User: How can a minibinder cover a mostly helical site where greasy side chains lie among polar and charged ones? The target is the PRD domain protein EF_0829/AHA_3910 from Morganellaceae.

Target sequence: MVKNNLEPMEVTKELLLTISDRLKEIGSYTTNIQQQMMESHVKAMVLRAKTGELLPAVDKSLFTDISLESMQLAEQIINMLPGLAIEEAWLLSVHFEIARANS

Starting binder: SKEKEEKLRELLGYSLFTIVLEYLLREEKEEKEKGKPPGKSRLEIIKEAYKISEEIFANSTAEEIIEIALKLLSQ

Computed backbone of the complex, before any changes:
Amino acid sequence: MVKNNLEPMEVTKELLLTISDRLKEIGSYTTNIQQQMMESHVKAMVLRAKTGELLPAVDKSLFTDISLESMQLAEQIINMLPGLAIEEAWLLSVHFEIARANS
Amino acid sequence: SKEKEEKLRELLGYSLFTIVLEYLLREEKEEKEKGKPPGKSRLEIIKEAYKISEEIFANSTAEEIIEIALKLLSQ
């Protein structure tokens, strides 16, 4: 779990470092633009965790073919913050699936 | 300013993907209604939305991204 009371920017930094380490462990990477898009997403996710704002409805069936590895990584990341819905993992997993294709 | 531009882009990146994804899902539905066979899996649609979003993000200012997103939402 990330420490309580950290500023959103510091929480985001910790999540992105964890993501970077985990992608490296599986031999994957993000391109520069992909990294910028993922950072944007993680920042928004952190703000939702802090404010309690909910995601709009998300169709689970869109994500059934994302790899188990990408989905499990996404679940690990969203579990680092309290208050995030599982749907956050579905959306986040897309970045990891794309990164895996770069290898 | 460049700092302001970068902050605006940070706000837009997540939303851009979801907007493009919804646009592609509507387009696929319209093609089916015209009687064309389905051409893409769900994962292919997601990957295409991501690729389009990546290209828009790479080639556009924050203001241009907003304009593109609004156009896509209006369709």

Expert: It has to bury the hydrophobic surface while giving nearby polar groups suitable partners. This 75-residue binder uses two helices: the first runs past target Ser40, His41 and Lys43, and the second stretches from target Leu62 across Val94 to Ile33. Every structure and outcome here is computed, not measured.

User: Does the E10N/L11I/Y14H mutant gain or lose affinity?

Expert: It loses predicted affinity. In the binder's first helix, Asn10 gives up the salt bridge from Glu10 to target Lys43, and Ile11 stays peripheral. His14 hydrogen-bonds to target His41 but drops the tyrosine's contacts with Ser40. The lost charge pair may matter, though no edit is isolated.

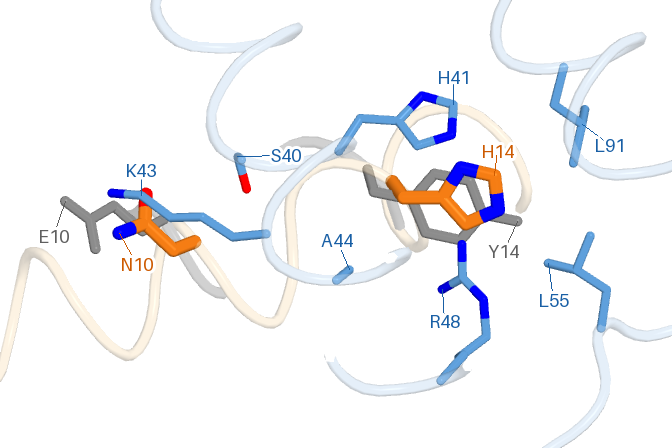
Y14H and E10N near target Ser40, His41 and Lys43, with old side chains gray, new ones orange and target residues blue. The close-ups each come from a single predicted structure, whose polar contacts are dashed; the text goes by what most predictions agree on, which may be fewer bonds.

User: Is R42F likely to make the binder stickier?

Expert: No, it is predicted to be less sticky. This second-helix position rests against target Leu62 with either side chain, but the binder shifts, losing backbone hydrogen bonds with target Ser40 and the salt bridge to Lys43. The ring seems to disturb distant contacts.

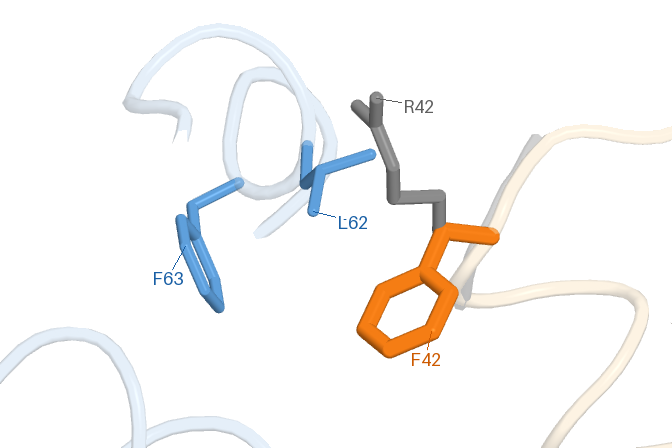
R42F beside target Leu62 and Phe63, with the old binder laid onto the new pose.

User: Is L11Y predicted to strengthen or weaken binding?

Expert: It is predicted to weaken it. Binder Leu11 only grazes target Ser40, whereas Tyr11 makes a backbone hydrogen bond with it. The contacts don't explain the loss.

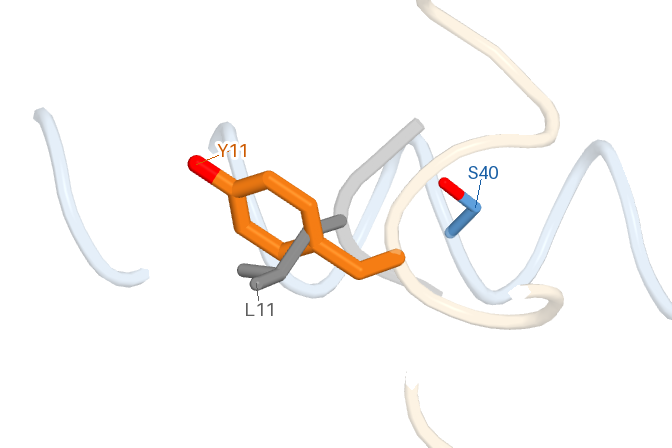
L11Y beside target Ser40.

User: Assess whether Y14E damages binding.

Expert: It doesn't; predicted binding improves, and this mutant becomes the current lead. Like the tyrosine, binder Glu14 lies against target His41 and makes a backbone hydrogen bond with Ser40. It adds a hydrogen bond to target His41 and a salt bridge to Arg48, suggesting that a carboxylate suits this basic patch better than a phenol does.

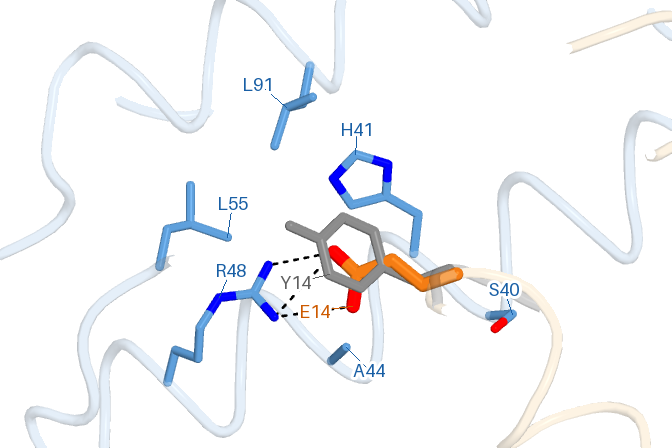
Y14E among target Ser40, His41 and Arg48.

User: Is E10Y/E14D/E54A an upgrade over the current lead?

Expert: No, it's a large predicted downgrade. Binder Tyr10 gains a hydrogen bond to target Glu39 but forfeits the Lys43 salt bridge. The shorter Asp14 still pairs with target Arg48 but loses His41. On the second helix, Ala54 gives up the glutamate's hydrogen bond to target Gln34 and most of its packing. Any of these losses could contribute.

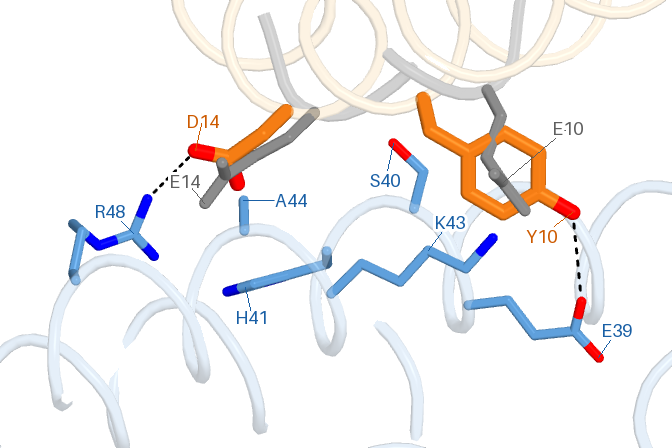
E10Y and E14D near target Glu39, His41, Lys43 and Arg48.

User: Is R42K a stronger binder than the current lead, or a weaker one?

Expert: Neither; it is modelled to bind equivalently and isn't kept. Lysine preserves the positive charge and the contact with target Leu62. A hydrogen bond to target Ser61 appears, while the one to Gln34 disappears.

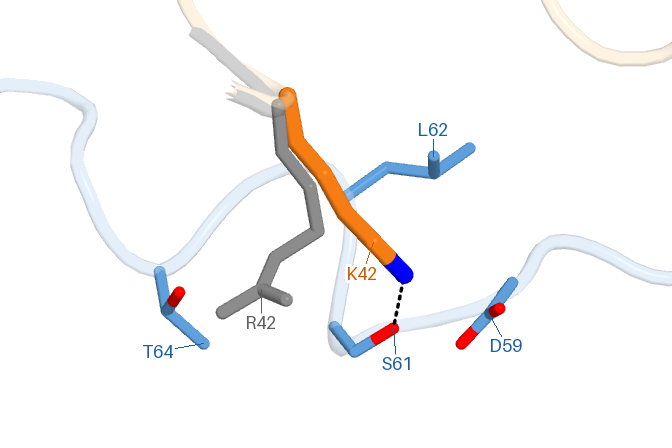
R42K beside target Ser61 and Leu62.

User: Tell me whether E10A/F17K/F57Y gains or loses affinity.

Expert: It loses a great deal of predicted affinity. In the current lead, binder Glu10 pairs with target Lys43, Phe17 covers target Val94, and Phe57 covers target Ile33, Gln36 and Met37. The mutant can't be placed reliably, so its contacts are unknown, but a charge facing valine is plausibly costly.

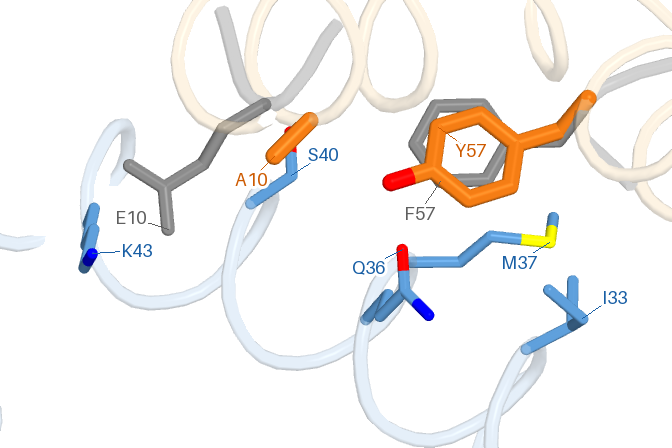
E10A and F57Y laid onto the earlier pose, near target Ile33, Met37 and Lys43.

User: Is E10Q/E54I/F57L likely to be stickier?

Expert: No, it is expected to be far less sticky, and no dependable binding arrangement emerges. Binder Gln10 lacks the charge that pairs with target Lys43, the Ile54 side chain can't hydrogen-bond to target Gln34, and Leu57 offers less surface than phenylalanine. Their shares of the loss can't be separated.

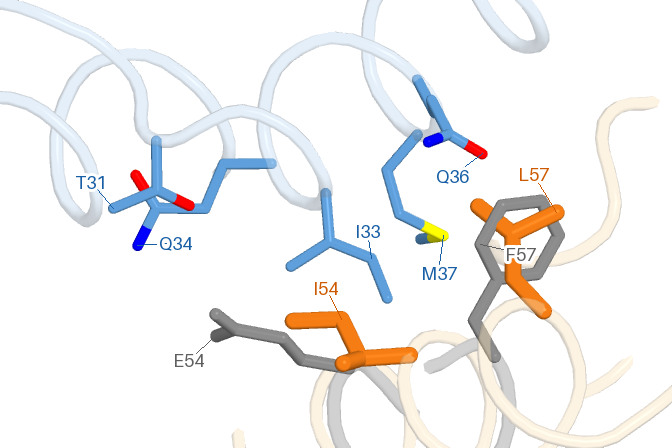
E54I and F57L near target Ile33, Gln34, Gln36 and Met37.

User: Should E14N/F17H/Y50F strengthen or weaken binding?

Expert: It is predicted to weaken it greatly, leaving the pose uncertain. Binder Asn14 has no charge for target Arg48, and His17 puts a polar ring where phenylalanine meets target Val94. On the second helix, Phe50 lacks the tyrosine hydroxyl, the likely source of a hydrogen bond to target His95. All three are suspects.

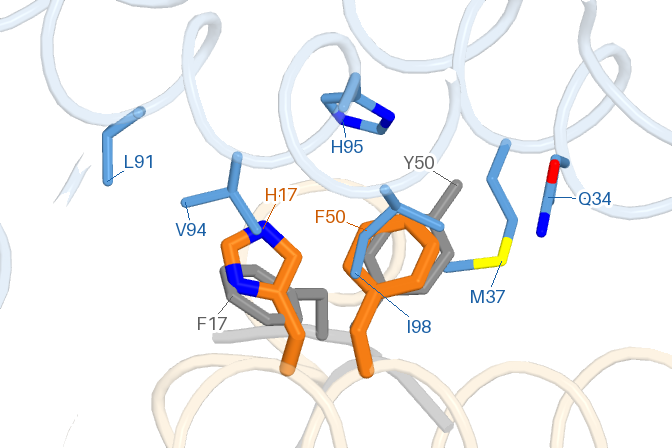
Y50F and F17H near target Met37, Val94 and His95.

User: Does F57A alone damage binding?

Expert: It does; predicted binding suffers badly. Binder Phe57 spreads over target Ile33, Gln36 and Met37, while alanine merely brushes Ile33. Binder Glu14 also loses its hydrogen bonds, so the ring probably helps seat the whole interface.

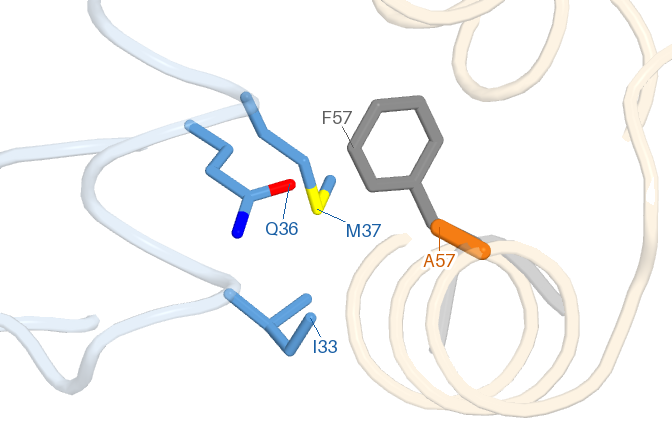
F57A beside target Ile33, Gln36 and Met37.

User: Is Y50L an upgrade?

Expert: No, it's a steep computed downgrade. Binder Tyr50 nestles among target Gln34, Met37, Val94, His95 and Ile98, hydrogen-bonding to His95. With leucine there is no trustworthy pose. Hydrophobicity alone seems insufficient in a partly polar pocket that suits tyrosine's reach.

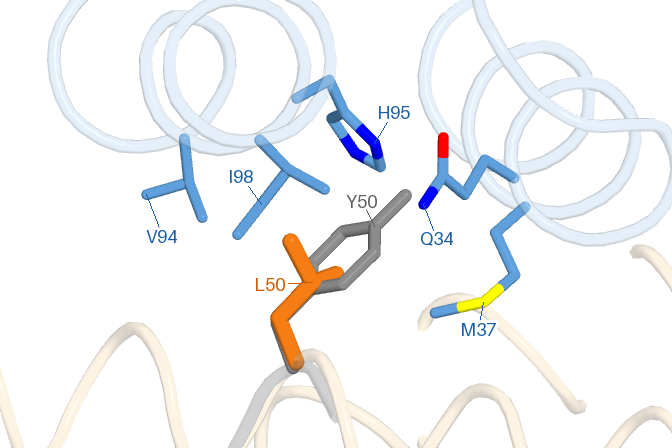
Y50L laid onto the earlier pose, among target Met37, Val94, His95 and Ile98.

User: Which describes G13D/F17Y/E54N, a stronger binder or a weaker one?

Expert: A much weaker one by prediction, with no settled placement. Binder Asp13 adds bulk and charge where glycine skims target Ser40, Tyr17 adds a hydroxyl to the ring facing target Val94, and Asn54 may be too short to reach target Gln34. The cause remains unresolved.

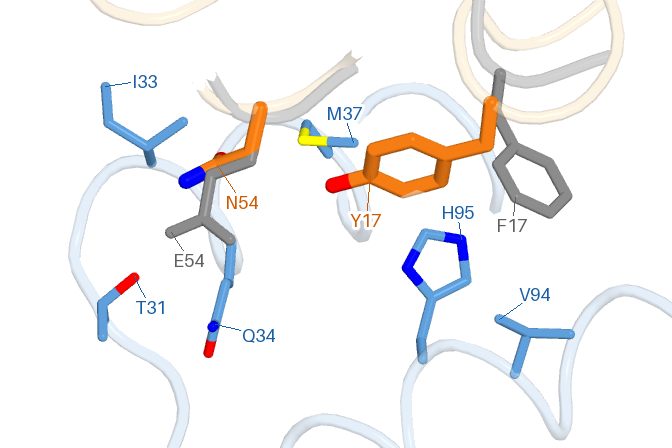
E54N and F17Y laid onto the earlier pose, near target Gln34 and Val94.

User: Does K47I gain or lose affinity?

Expert: Neither; predicted affinity is unchanged, and the current lead stays. Both side chains lean on target Ile98 from the second helix, suggesting that this contact depends on carbon rather than charge. Hydrogen bonds to target His41 and His95 drop out, while a backbone one to Ser40 appears.

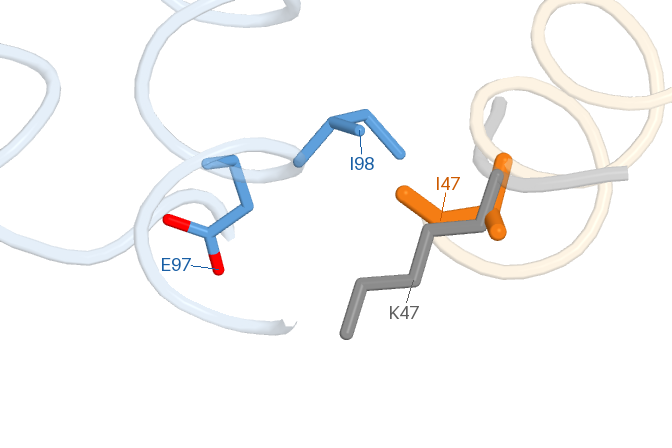
K47I beside target Glu97 and Ile98.

User: Would G13F/L43R/Y50H make the binder stickier?

Expert: No, it is predicted to be far less sticky, and its contacts can't be assigned. Binder Phe13 may crowd target Ser40, Arg43 replaces a leucine resting on target Asp65 and Ile66, and His50 shrinks the ring facing target His95. The result fits a need for Tyr50 without isolating it.

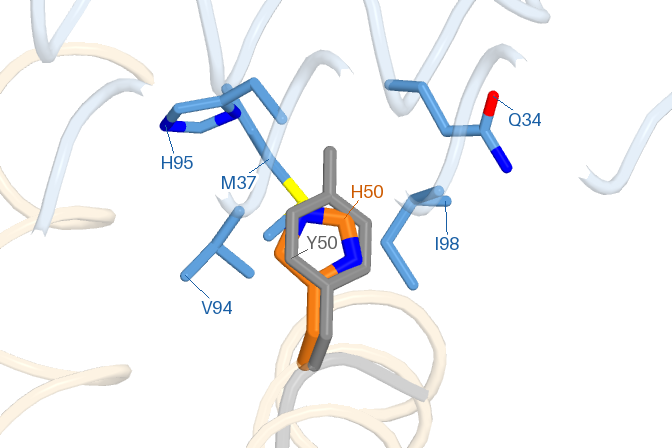
Y50H laid onto the earlier pose, among target Met37, Val94 and His95.

User: Is E10R/K47R/E54N expected to strengthen or weaken binding?

Expert: It is expected to weaken it sharply, with no reliable pose. Binder Arg10 may repel target Lys43, which the glutamate attracts. Arg47 keeps the charge of the lysine by target Ile98, while Asn54 shortens the side chain serving target Gln34. Charge reversal is a plausible but unproven cause.

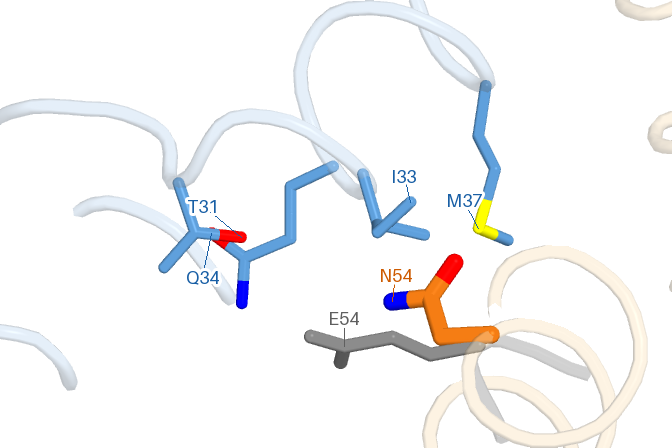
E54N laid onto the earlier pose, near target Ile33, Gln34 and Met37.

User: Assess whether E5D/G13A/R42K damages binding.

Expert: It doesn't; computed binding improves, and all three edits enter the current lead. Binder position 5 has no steady target contact either way, Ala13 skims target Ser40 as glycine does, and Lys42 stays against target Leu62. Hydrogen bonds from binder Glu14 to target Ser40 and binder Tyr50 to target His95 disappear, so the contacts don't explain the gain. R42K alone is neutral; alanine may stabilize the first helix better than glycine, but that edit isn't tested separately.

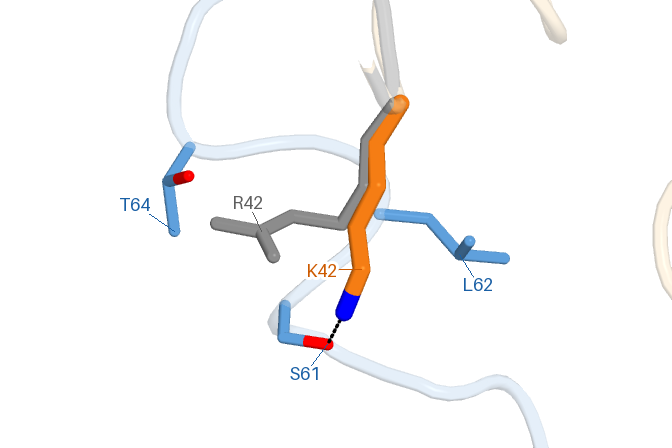
R42K near target Ser61, Leu62 and Thr64.

User: Is L11E an upgrade over the current lead?

Expert: No, it's a predicted sideways move and isn't kept. Neither side chain steadily touches the target, which may explain the tolerance despite some packing changes elsewhere.

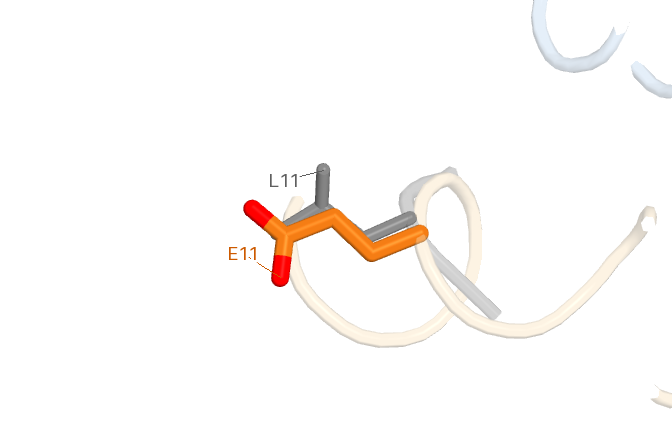
L11E, with no target residue close enough to be drawn.

User: Which design is best overall?

Expert: The E5D/G13A/Y14E/R42K mutant, which has a confidently modelled interface and is predicted to bind far better than the start.

Its sequence: SKEKDEKLRELLAESLFTIVLEYLLREEKEEKEKGKPPGKSKLEIIKEAYKISEEIFANSTAEEIIEIALKLLSQ

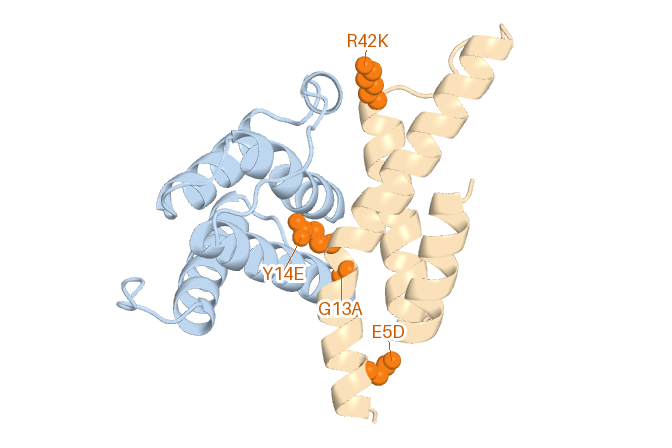
The final complex, with the target pale blue, the binder pale orange and the side chains changed from the start as orange spheres.

User: What does this target want from a binder?

Expert: The predictions favor large aromatic side chains on the binder's second helix: Tyr50 between target Met37, Val94 and His95, and Phe57 over target Gln36 and Met37. On the first helix they favor Glu14, which reaches both target His41 and Arg48. Single edits support all three.

Combined edits suggest, less firmly, keeping binder Glu10 for target Lys43, Glu54 for target Gln34, Phe17 for target Val94, and a small residue at position 13. Binder Ile46, never edited, covers target Leu62, Phe63 and Val94. Binder position 42 accepts lysine or arginine, and 47 accepts lysine or isoleucine.

The predictions argue against shrinking binder Tyr50 or Phe57, placing tyrosine at 11 or phenylalanine at 42, and probably against removing the interface glutamates.